Changing a nanobody against a DUF2922 protein

The target is a DUF2922 domain-containing protein from Liquorilactobacillus.

Target sequence: MKQLDLVFAGQTGQIKHHLRLNYINNSLDKETVLKAMQDITELGIFIDKKGEKLYDRPLSAQYVDKQETPIITA

Starting nanobody, numbered sequentially along the chain: QVQLQESGGGSVQAGGSLTLSCAASGYTSDTYIAGWFRQAPGKENEGVAAIISYDDTTTYADSVKGRFTISRDNAKDTVYLRMNSLKPEDTAIYYCASQEIVLPNLRTYTYWGQGTQVTVSS

Computed backbone of the complex, before any changes:
């Protein structure tokens, strides 16, 4: 199952923040992804403990494959 | 067409509690970011609390952490803000906001409620 990992800089630029989406089209183009990230930054509703935006600027976006590596199975 | 309807505002004395509701109608996606901003007279809007629908990740402004709790009803597309230990500084118009994320093609739409007044007297 593919996941789209959207990565943002926080308002101070020191910390990266991830927003991960499941059930995503595997072939979204750059313009579509960037538009969504820009909309999220413009809303600005997620605030850290210091009152600074978590999602202030888009940094990167990538598809991620999640795989489980079992250590113990029943 | 999505509409957000806030309710639950009103007047209380300091130390009191209120619960705000934000009911959404018309979402076509199970994925949304939702939360609350507030604006006091003479001040800028500030984010208060937010929640992501699919994993219930929450964030809070430092000024409300420990006193306010954001939650949602899985069945109703409704977000709640439970406000405890209210202070006069919490007096503001509270606005619900949401951002619907429509999958699989990643379209985003932003919606705002009309605002509800919360007044906390000393």
């Amino acid at each position: 199952m593919k996941q789209l990992d959207l990565v943002f800089a926080g308002q101070t630029g020191q910390i990266k923040h991830h927003l991960r989406l499941n059930y995503i089209n595997n072939s979204l183009d750059k313009e579509t992804v960037l538009k969504a990230m820009q909309d999220i930054t413009e809303l600005g509703i997620f605030i850290d403990k210091k009152g600074e935006k978590l999602y202030d600027r888009p940094l990167s976006a990538q598809y991620v494959d999640k795989q489980e590596t079992p250590i113990i199975t029943a | 067409q999505v509409q957000l309807q806030e309710s639950g505002g009103g007047s209380v004395q300091a130390g009191g509690s209120l619960t705000l509701s934000c009911a959404a109608s018309g979402y076509t996606s199970d994925t949304y970011i939702a939360g609350w901003f507030r604006q006091a007279p003479g001040k800028e809007n500030e984010g208060v609390a937010a929640i992501i629908s699919y994993d219930d990740t929450t964030t809070y402004a430092d000024s409300v952490k420990g006193r306010f709790t954001i939650s949602r009803d899985n069945a109703k597309d409704t977000v709640y803000l439970r406000m405890n230990s209210l202070k006069p500084e919490d007096t503001a118009i509270y606005y619900c906001a949401s951002q619907e994320i429509v999958l699989p093609n990643l379209r985003t739409y932003t919606y705002w409620g009309q605002g509800t007044q919360v007044t906390v007297s000393s």

All structures here are computed, and each change's effect is inferred from a modelled complex rather than measured.

Round 1. What does Ile33Phe, in CDR1 of the starting nanobody, do to affinity for the target? Prediction: it raises it greatly. Isoleucine packs only against target Phe46, whereas phenylalanine also reaches target Leu19 and Ile40, probably filling a hydrophobic space more completely. Elsewhere, binder Trp112 gains contact with target Leu43, while packing against target Gly44 and Asp39 is partly lost. This design becomes the template.

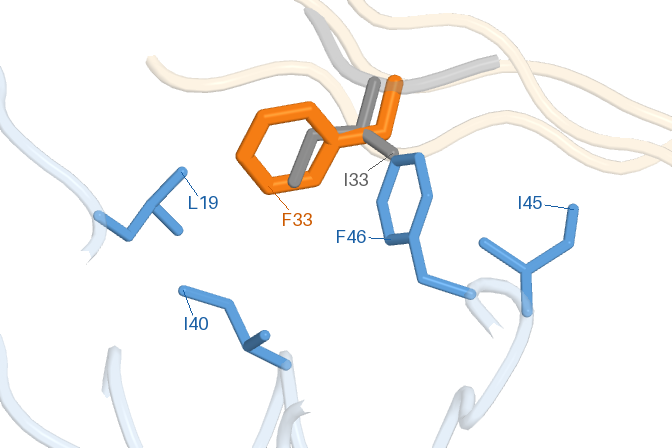
Ile33Phe beside target Leu19, Ile40, Ile45 and Phe46, with the old side chain gray, the new one orange and target residues blue. Dashes in these pictures mark polar contacts in a single prediction; only those that persist from model to model count as bonds in the text.

Round 2. Do Tyr54Asn, Pro104Glu and Leu106Val together improve or worsen binding? Prediction: they worsen it sharply. In the template, Tyr54 in CDR2 hydrogen-bonds to the backbone of target Arg20. In CDR3, Pro104 rests on target Ile24 and Asn25, and Leu106 on target Ile24, Leu28, Val33 and Ala36. The variant has no reliable modelled placement, and no single change can be blamed. The template stays.

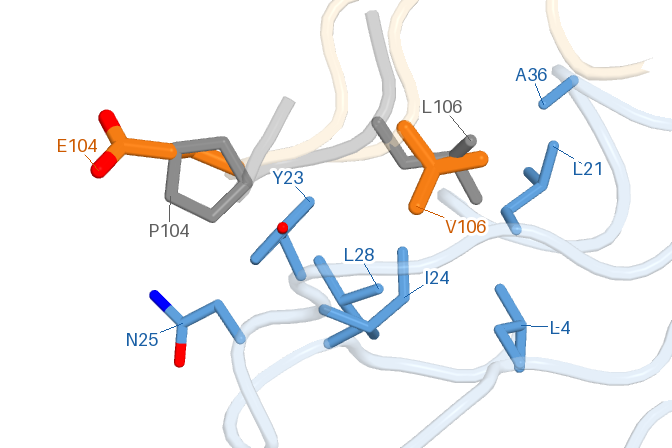
Leu106Val and Pro104Glu near target Ile24, Asn25, Leu28 and Ala36.

Round 3. What is the expected effect of Thr59Val, in CDR2? Prediction: it diminishes binding greatly. Both side chains pack against target Phe46, so the contacts do not explain the drop. Valine has threonine's shape without its hydroxyl, which suggests that the polar group matters. The template keeps Thr59.

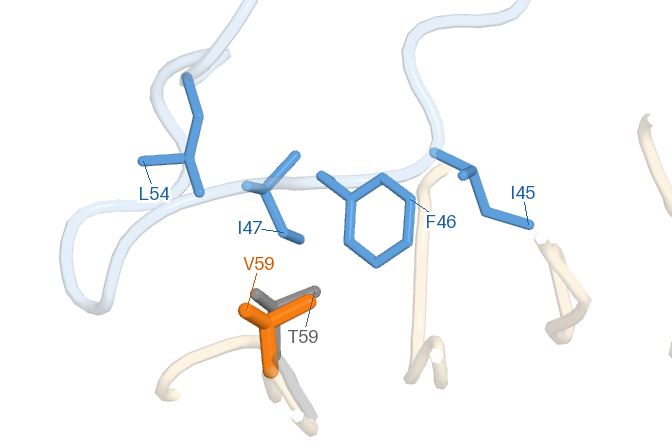
Thr59Val beside target Ile45, Phe46, Ile47 and Leu54.

Round 4. How would binding shift if the binder took on Phe33Ile, Gln99Ile and Pro104Ile? Prediction: it would likely weaken a great deal. No convincing complex emerges. Undoing round 1 is a plausible contributor, but the variant also replaces Pro104 and Gln99. That CDR3 glutamine packs against target Ile40 and Leu43 and hydrogen-bonds to the backbone of target Asp39, a bond isoleucine's side chain cannot make. None of these changes is kept.

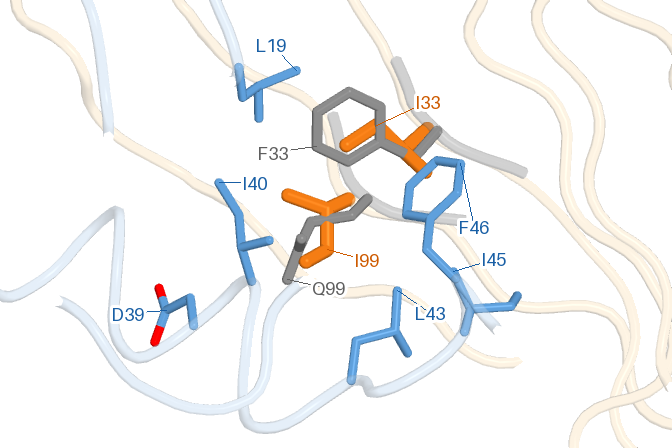
Gln99Ile and Phe33Ile among target Leu19, Asp39, Ile40, Leu43 and Phe46.

Round 5. Does Ile51Val, in CDR2, make the nanobody bind better? Prediction: no, binding stays about the same. Either residue only grazes target Phe46, so losing one carbon probably costs the interface little. The template retains Ile51.

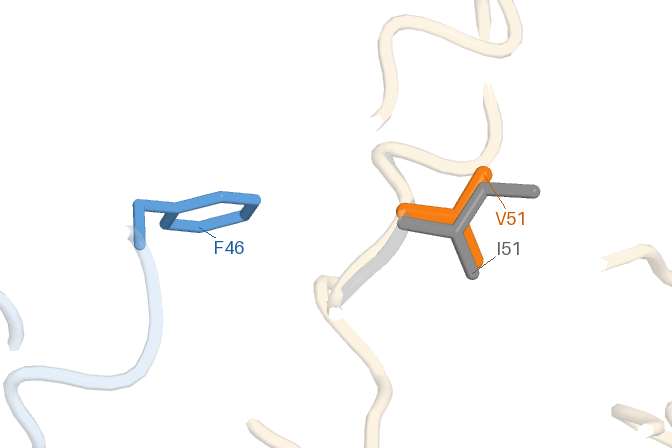
Ile51Val near target Phe46.

Round 6. True or false: Phe33Val strengthens binding? Prediction: false; binding gets much weaker. Valine still meets target Phe46 but falls short of Leu19 and Ile40. Binder Ala50 and Leu106 also lose packing on target Phe46 and Ile24 respectively, and binder Tyr54 loses its hydrogen bond. Together with round 1, this suggests that a large ring here seats the surrounding interface. Phe33 stays.

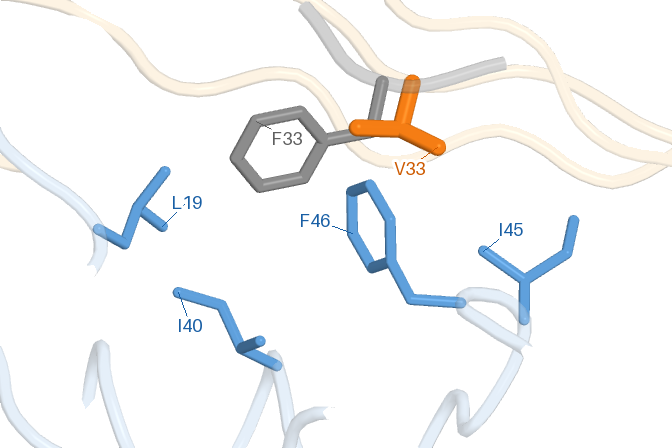
Phe33Val beside target Leu19, Ile40, Ile45 and Phe46.

Round 7. What does Ala50Gly, in CDR2, do to affinity? Prediction: it lowers it. Alanine's methyl group sits against target Ile45 and Phe46, which glycine hardly reaches. Even this small piece of hydrophobic packing appears to count, so the template keeps Ala50.

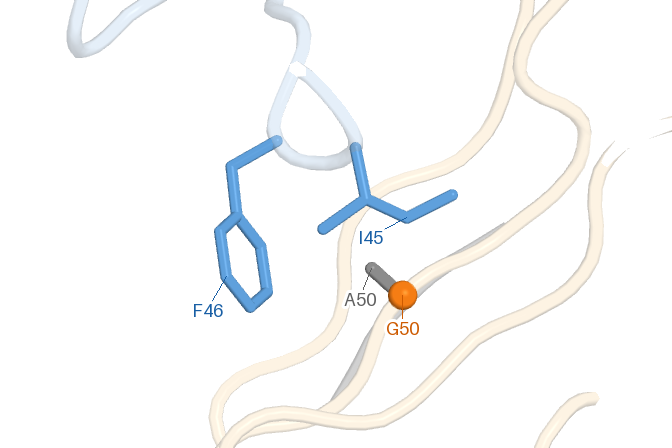
Ala50Gly next to target Ile45 and Phe46.

Round 8. Do Gly35Val, Ile101Thr and Pro104Asn improve or worsen binding? Prediction: they worsen it greatly. In the template, Gly35 lies at the edge of target Ile45, Ile101 brushes target Leu21, and Pro104 shares a backbone hydrogen bond with target Asn25. Crowding at position 35 or a more polar CDR3 could be responsible, but the variant's placement is too uncertain to tell. The template is unchanged.

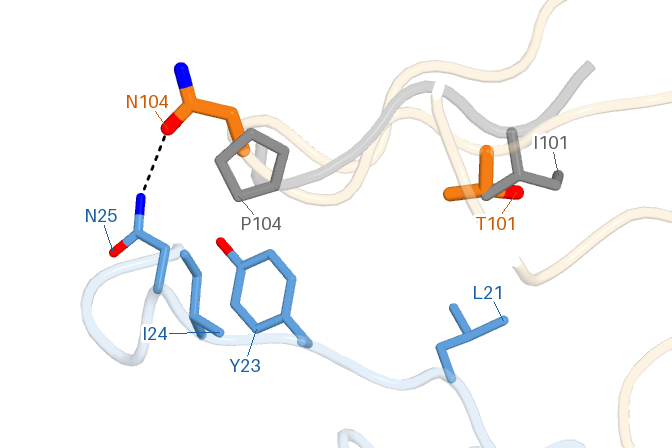
Pro104Asn and Ile101Thr near target Leu21, Tyr23, Ile24 and Asn25.

Round 9. What effect should we expect from Phe33Ile, Pro104Leu and Asn105Pro? Prediction: greatly diminished binding. The complex cannot be modelled with confidence. Besides giving up the Phe33 ring, the variant replaces Asn105, which hydrogen-bonds to target Asn25, and moves a rigid proline one place along CDR3, possibly reshaping the loop. These effects cannot be separated, and the template stands.

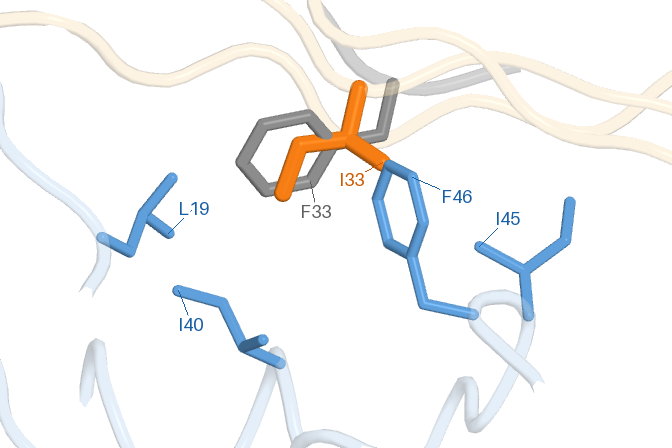
Phe33Ile against target Leu19, Ile40, Ile45 and Phe46.

Round 10. How would binding shift with Leu106Gly? Prediction: it would probably weaken severely. Leucine nestles among target Ile24, Leu28, Val33 and Ala36, and with glycine no dependable binding arrangement is found. Because this change comes alone, it points to Leu106 as a hydrophobic anchor for CDR3, although added loop flexibility may contribute. Leu106 stays.

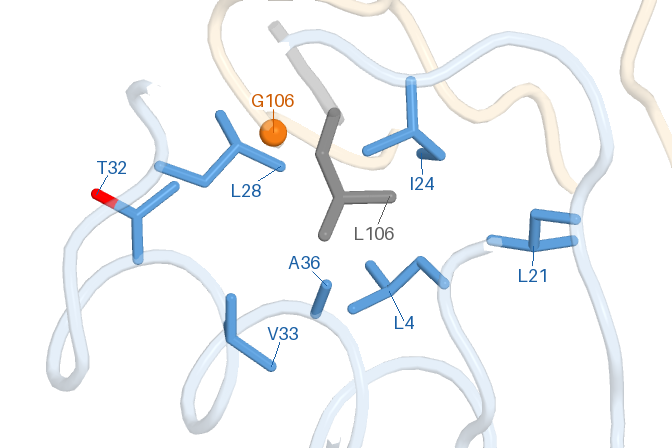
Leu106Gly among target Ile24, Leu28, Val33 and Ala36.

Round 11. Does Ala34Met, in CDR1, make the nanobody bind better? Prediction: no, it binds far worse. Both residues make only glancing contact with target Ile45, which leaves the result unexplained. The larger side chain might disturb the nanobody's own packing next to Phe33. The template keeps Ala34.

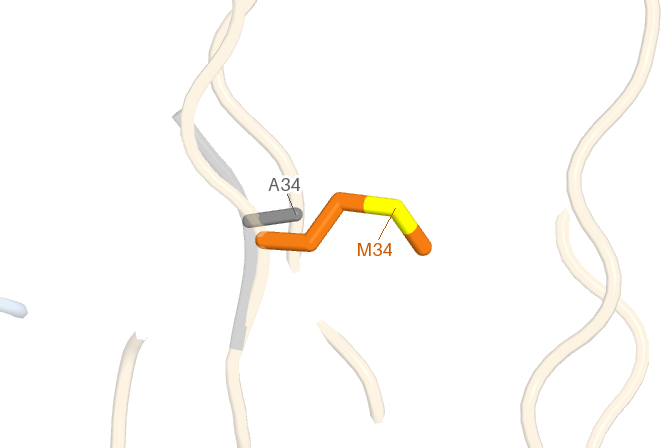
Ala34Met, with no target residue close enough to be drawn.

Round 12. True or false: Thr59Met strengthens binding? Prediction: false; binding weakens greatly. Methionine retains the contact with target Phe46 and adds one with target Leu54, so extra contact is no guarantee of a gain. Like valine in round 3, it lacks a hydroxyl, again suggesting that this position needs its polar group. Thr59 stays.

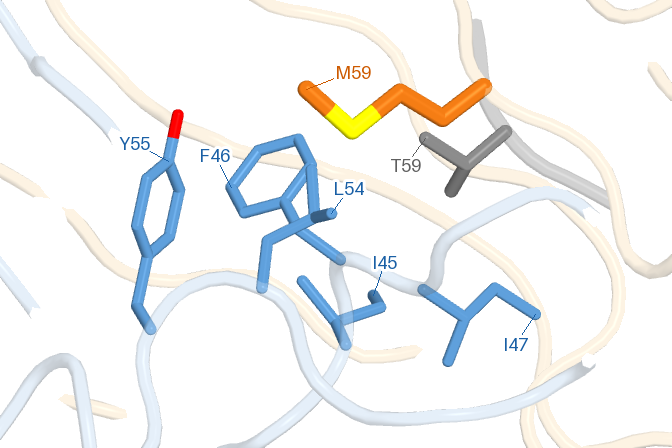
Thr59Met near target Phe46, Ile47, Leu54 and Tyr55.

Round 13. What do Phe33Gly, Leu103Met and Pro104Gly do to affinity? Prediction: they lower it steeply. The model gives no trustworthy placement. Leu103 only skims target Asn22, Tyr23 and Ile24 in the template, while the two glycines remove side chains that pack firmly. Loss of Phe33 is a likely cause given round 6, though it is not isolated here. The template is retained.

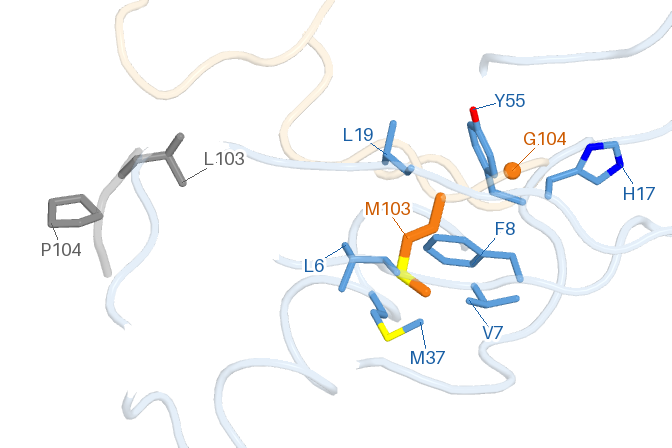
Pro104Gly and Leu103Met, with the variant laid onto the template's pose, shown with target Leu6, Val7, Phe8, His17 and Leu19.

Round 14. Do Tyr54Met, Asn105Tyr and Thr108Ala improve or worsen binding? Prediction: they worsen it considerably. Met54 still packs against target Leu21 and Tyr105 leans on target Asn25, but Ala108 in CDR3 scarcely meets target Ala36 and Asp39, which threonine packed against. Each position loses a hydrogen bond, to target Arg20, Asn25 and Asp39 respectively. The combined polar loss probably matters, though the shares are unknown. None is carried forward.

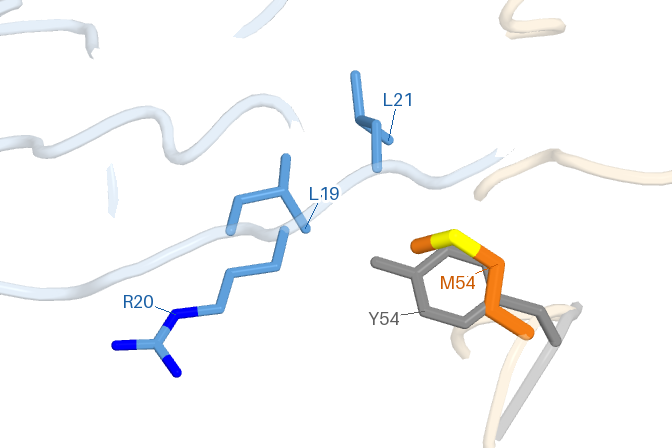
Tyr54Met beside target Leu19, Arg20 and Leu21.

Round 15. What is the expected effect of Tyr54Asp? Prediction: it diminishes binding. Tyrosine bonds to the backbone of target Arg20 and packs against Leu21, while aspartate makes no lasting target contact. It is probably too short, and its carboxylate cannot donate a hydrogen bond to a backbone carbonyl. The template keeps Tyr54.

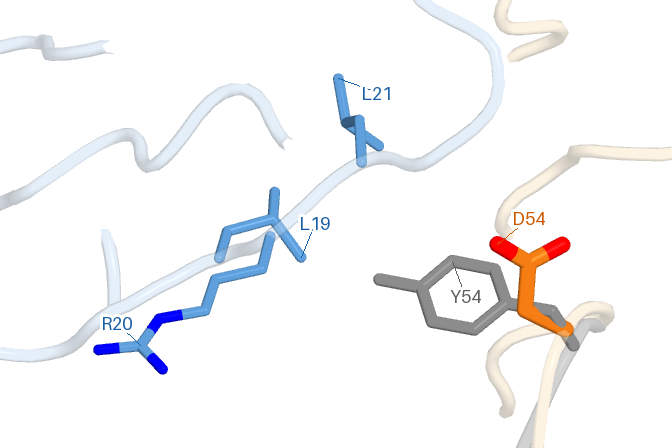
Tyr54Asp beside target Leu19, Arg20 and Leu21.

Round 16. How would binding shift if the binder took on Ile52Phe, Tyr54Gln and Pro104His? Prediction: it would probably strengthen. In CDR2, Phe52 keeps isoleucine's contact with target Phe46 and extends to Leu19. Gln54 gives up packing on target Leu21 but hydrogen-bonds to the backbones of both Arg20 and Asn22, as suits a long, neutral amide. His104 loses proline's hold on target Ile24 and Asn25 and only brushes Leu28.

The rest of CDR3 adjusts. Binder Leu103 now packs on target Leu21 and Ile24, and Leu106 trades target Ile24 for Leu4. Binder Asn105 loses its bond to target Asn25, and Thr108 its packing on target Asp39. No one change can take the credit, and all three enter the new template.

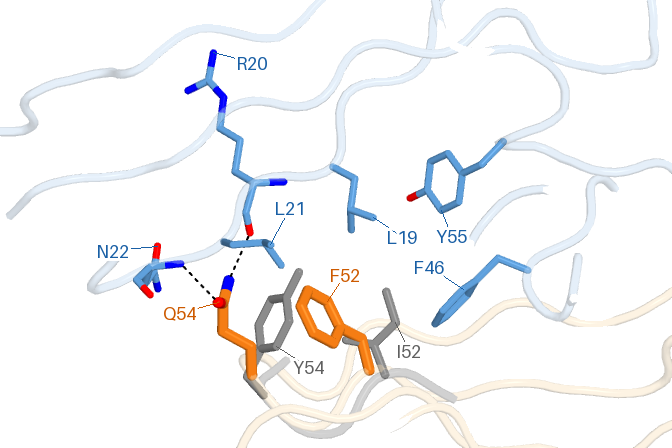
Tyr54Gln and Ile52Phe near target Leu19, Arg20, Asn22 and Phe46.

Round 17. Does Leu106Thr make the nanobody bind better? Prediction: no, it binds much worse. In the new template, leucine packs among target Leu4, Leu28, Val33 and Ala36. With the shorter, polar threonine, the complex has no credible placement. As in round 10, the pocket seems to need a sizeable hydrophobic side chain. Leu106 stays.

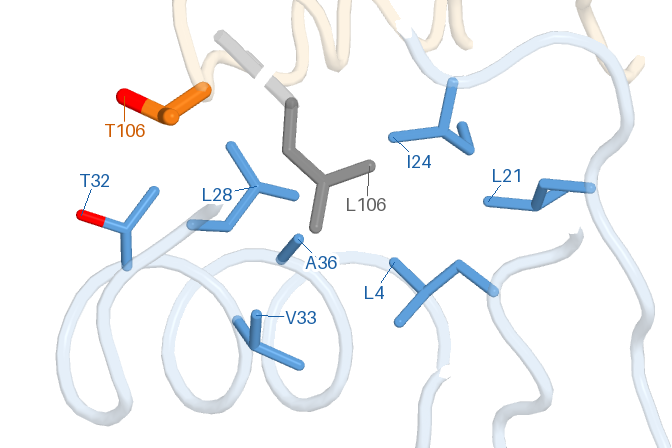
Leu106Thr among target Leu4, Leu28, Val33 and Ala36.

Round 18. True or false: Ser98Asp, His104Ala and Asn105Phe, all in CDR3, strengthen binding? Prediction: false; binding gets weaker. Asp98 loses serine's faint contact with target Leu43. Ala104 gains a hydrogen bond from its backbone to target Asn26, while Phe105, like asparagine before it, only skirts target Leu28 and Thr32. A charge near hydrophobic Leu43 may be costly, but these slight contacts do not settle the cause. The template stands.

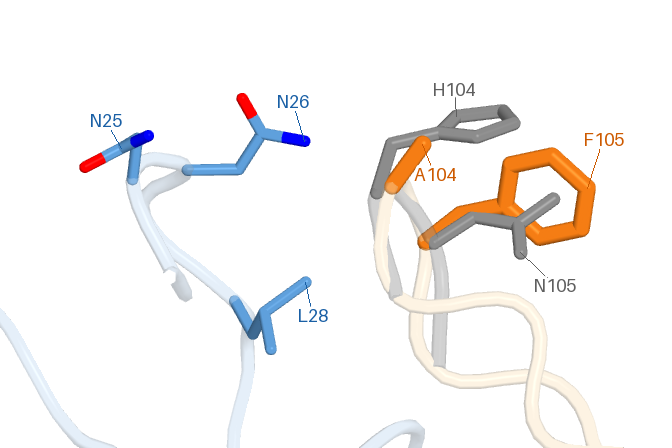
His104Ala and Asn105Phe near target Asn25, Asn26 and Leu28.

The best design overall is the round 16 template, carrying Ile33Phe, Ile52Phe, Tyr54Gln and Pro104His. It is predicted to bind far better than the starting nanobody, with a confidently modelled interface.

Final sequence: QVQLQESGGGSVQAGGSLTLSCAASGYTSDTYFAGWFRQAPGKENEGVAAIFSQDDTTTYADSVKGRFTISRDNAKDTVYLRMNSLKPEDTAIYYCASQEIVLHNLRTYTYWGQGTQVTVSS

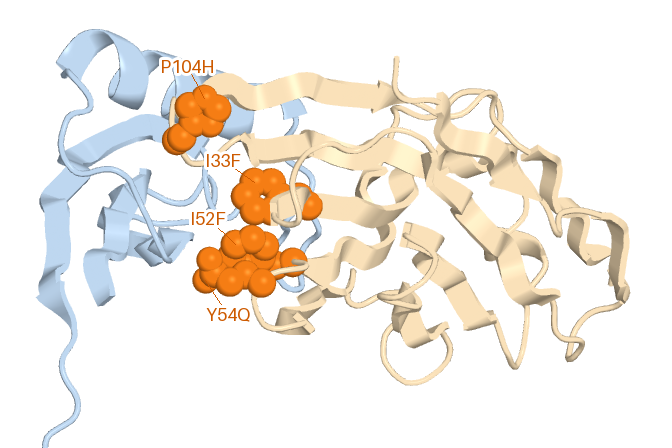
The final complex, with the target pale blue, the binder pale orange and the side chains that differ from the start as orange spheres.

The predictions favor a binder that fills two hydrophobic areas of this target. Target Leu19, Ile40, Ile45 and Phe46 suit a large aromatic ring at binder position 33, supported by the methyl of Ala50 and, in the best design, Phe52. Target Leu4, Leu28, Val33 and Ala36 suit leucine at binder position 106. Further packing comes from binder Ile101 and Leu103 on target Leu21, and binder Phe37, Thr110 and Trp112 around target Leu43.

Around these areas, the predictions favor neutral hydrogen-bonding side chains. Binder position 54 appears to need the reach of glutamine or tyrosine to meet the backbone of target Arg20. Binder Gln99 and Thr108 bond to target Asp39, and binder Thr59 bonds to the backbone of target Ile47 in the final model, which may explain its resistance to replacement. The changes to avoid, on these predictions, are smaller side chains at binder positions 33, 50 and 106, hydrophobic replacements for Thr59, aspartate at 54 and a bulky methionine at 34.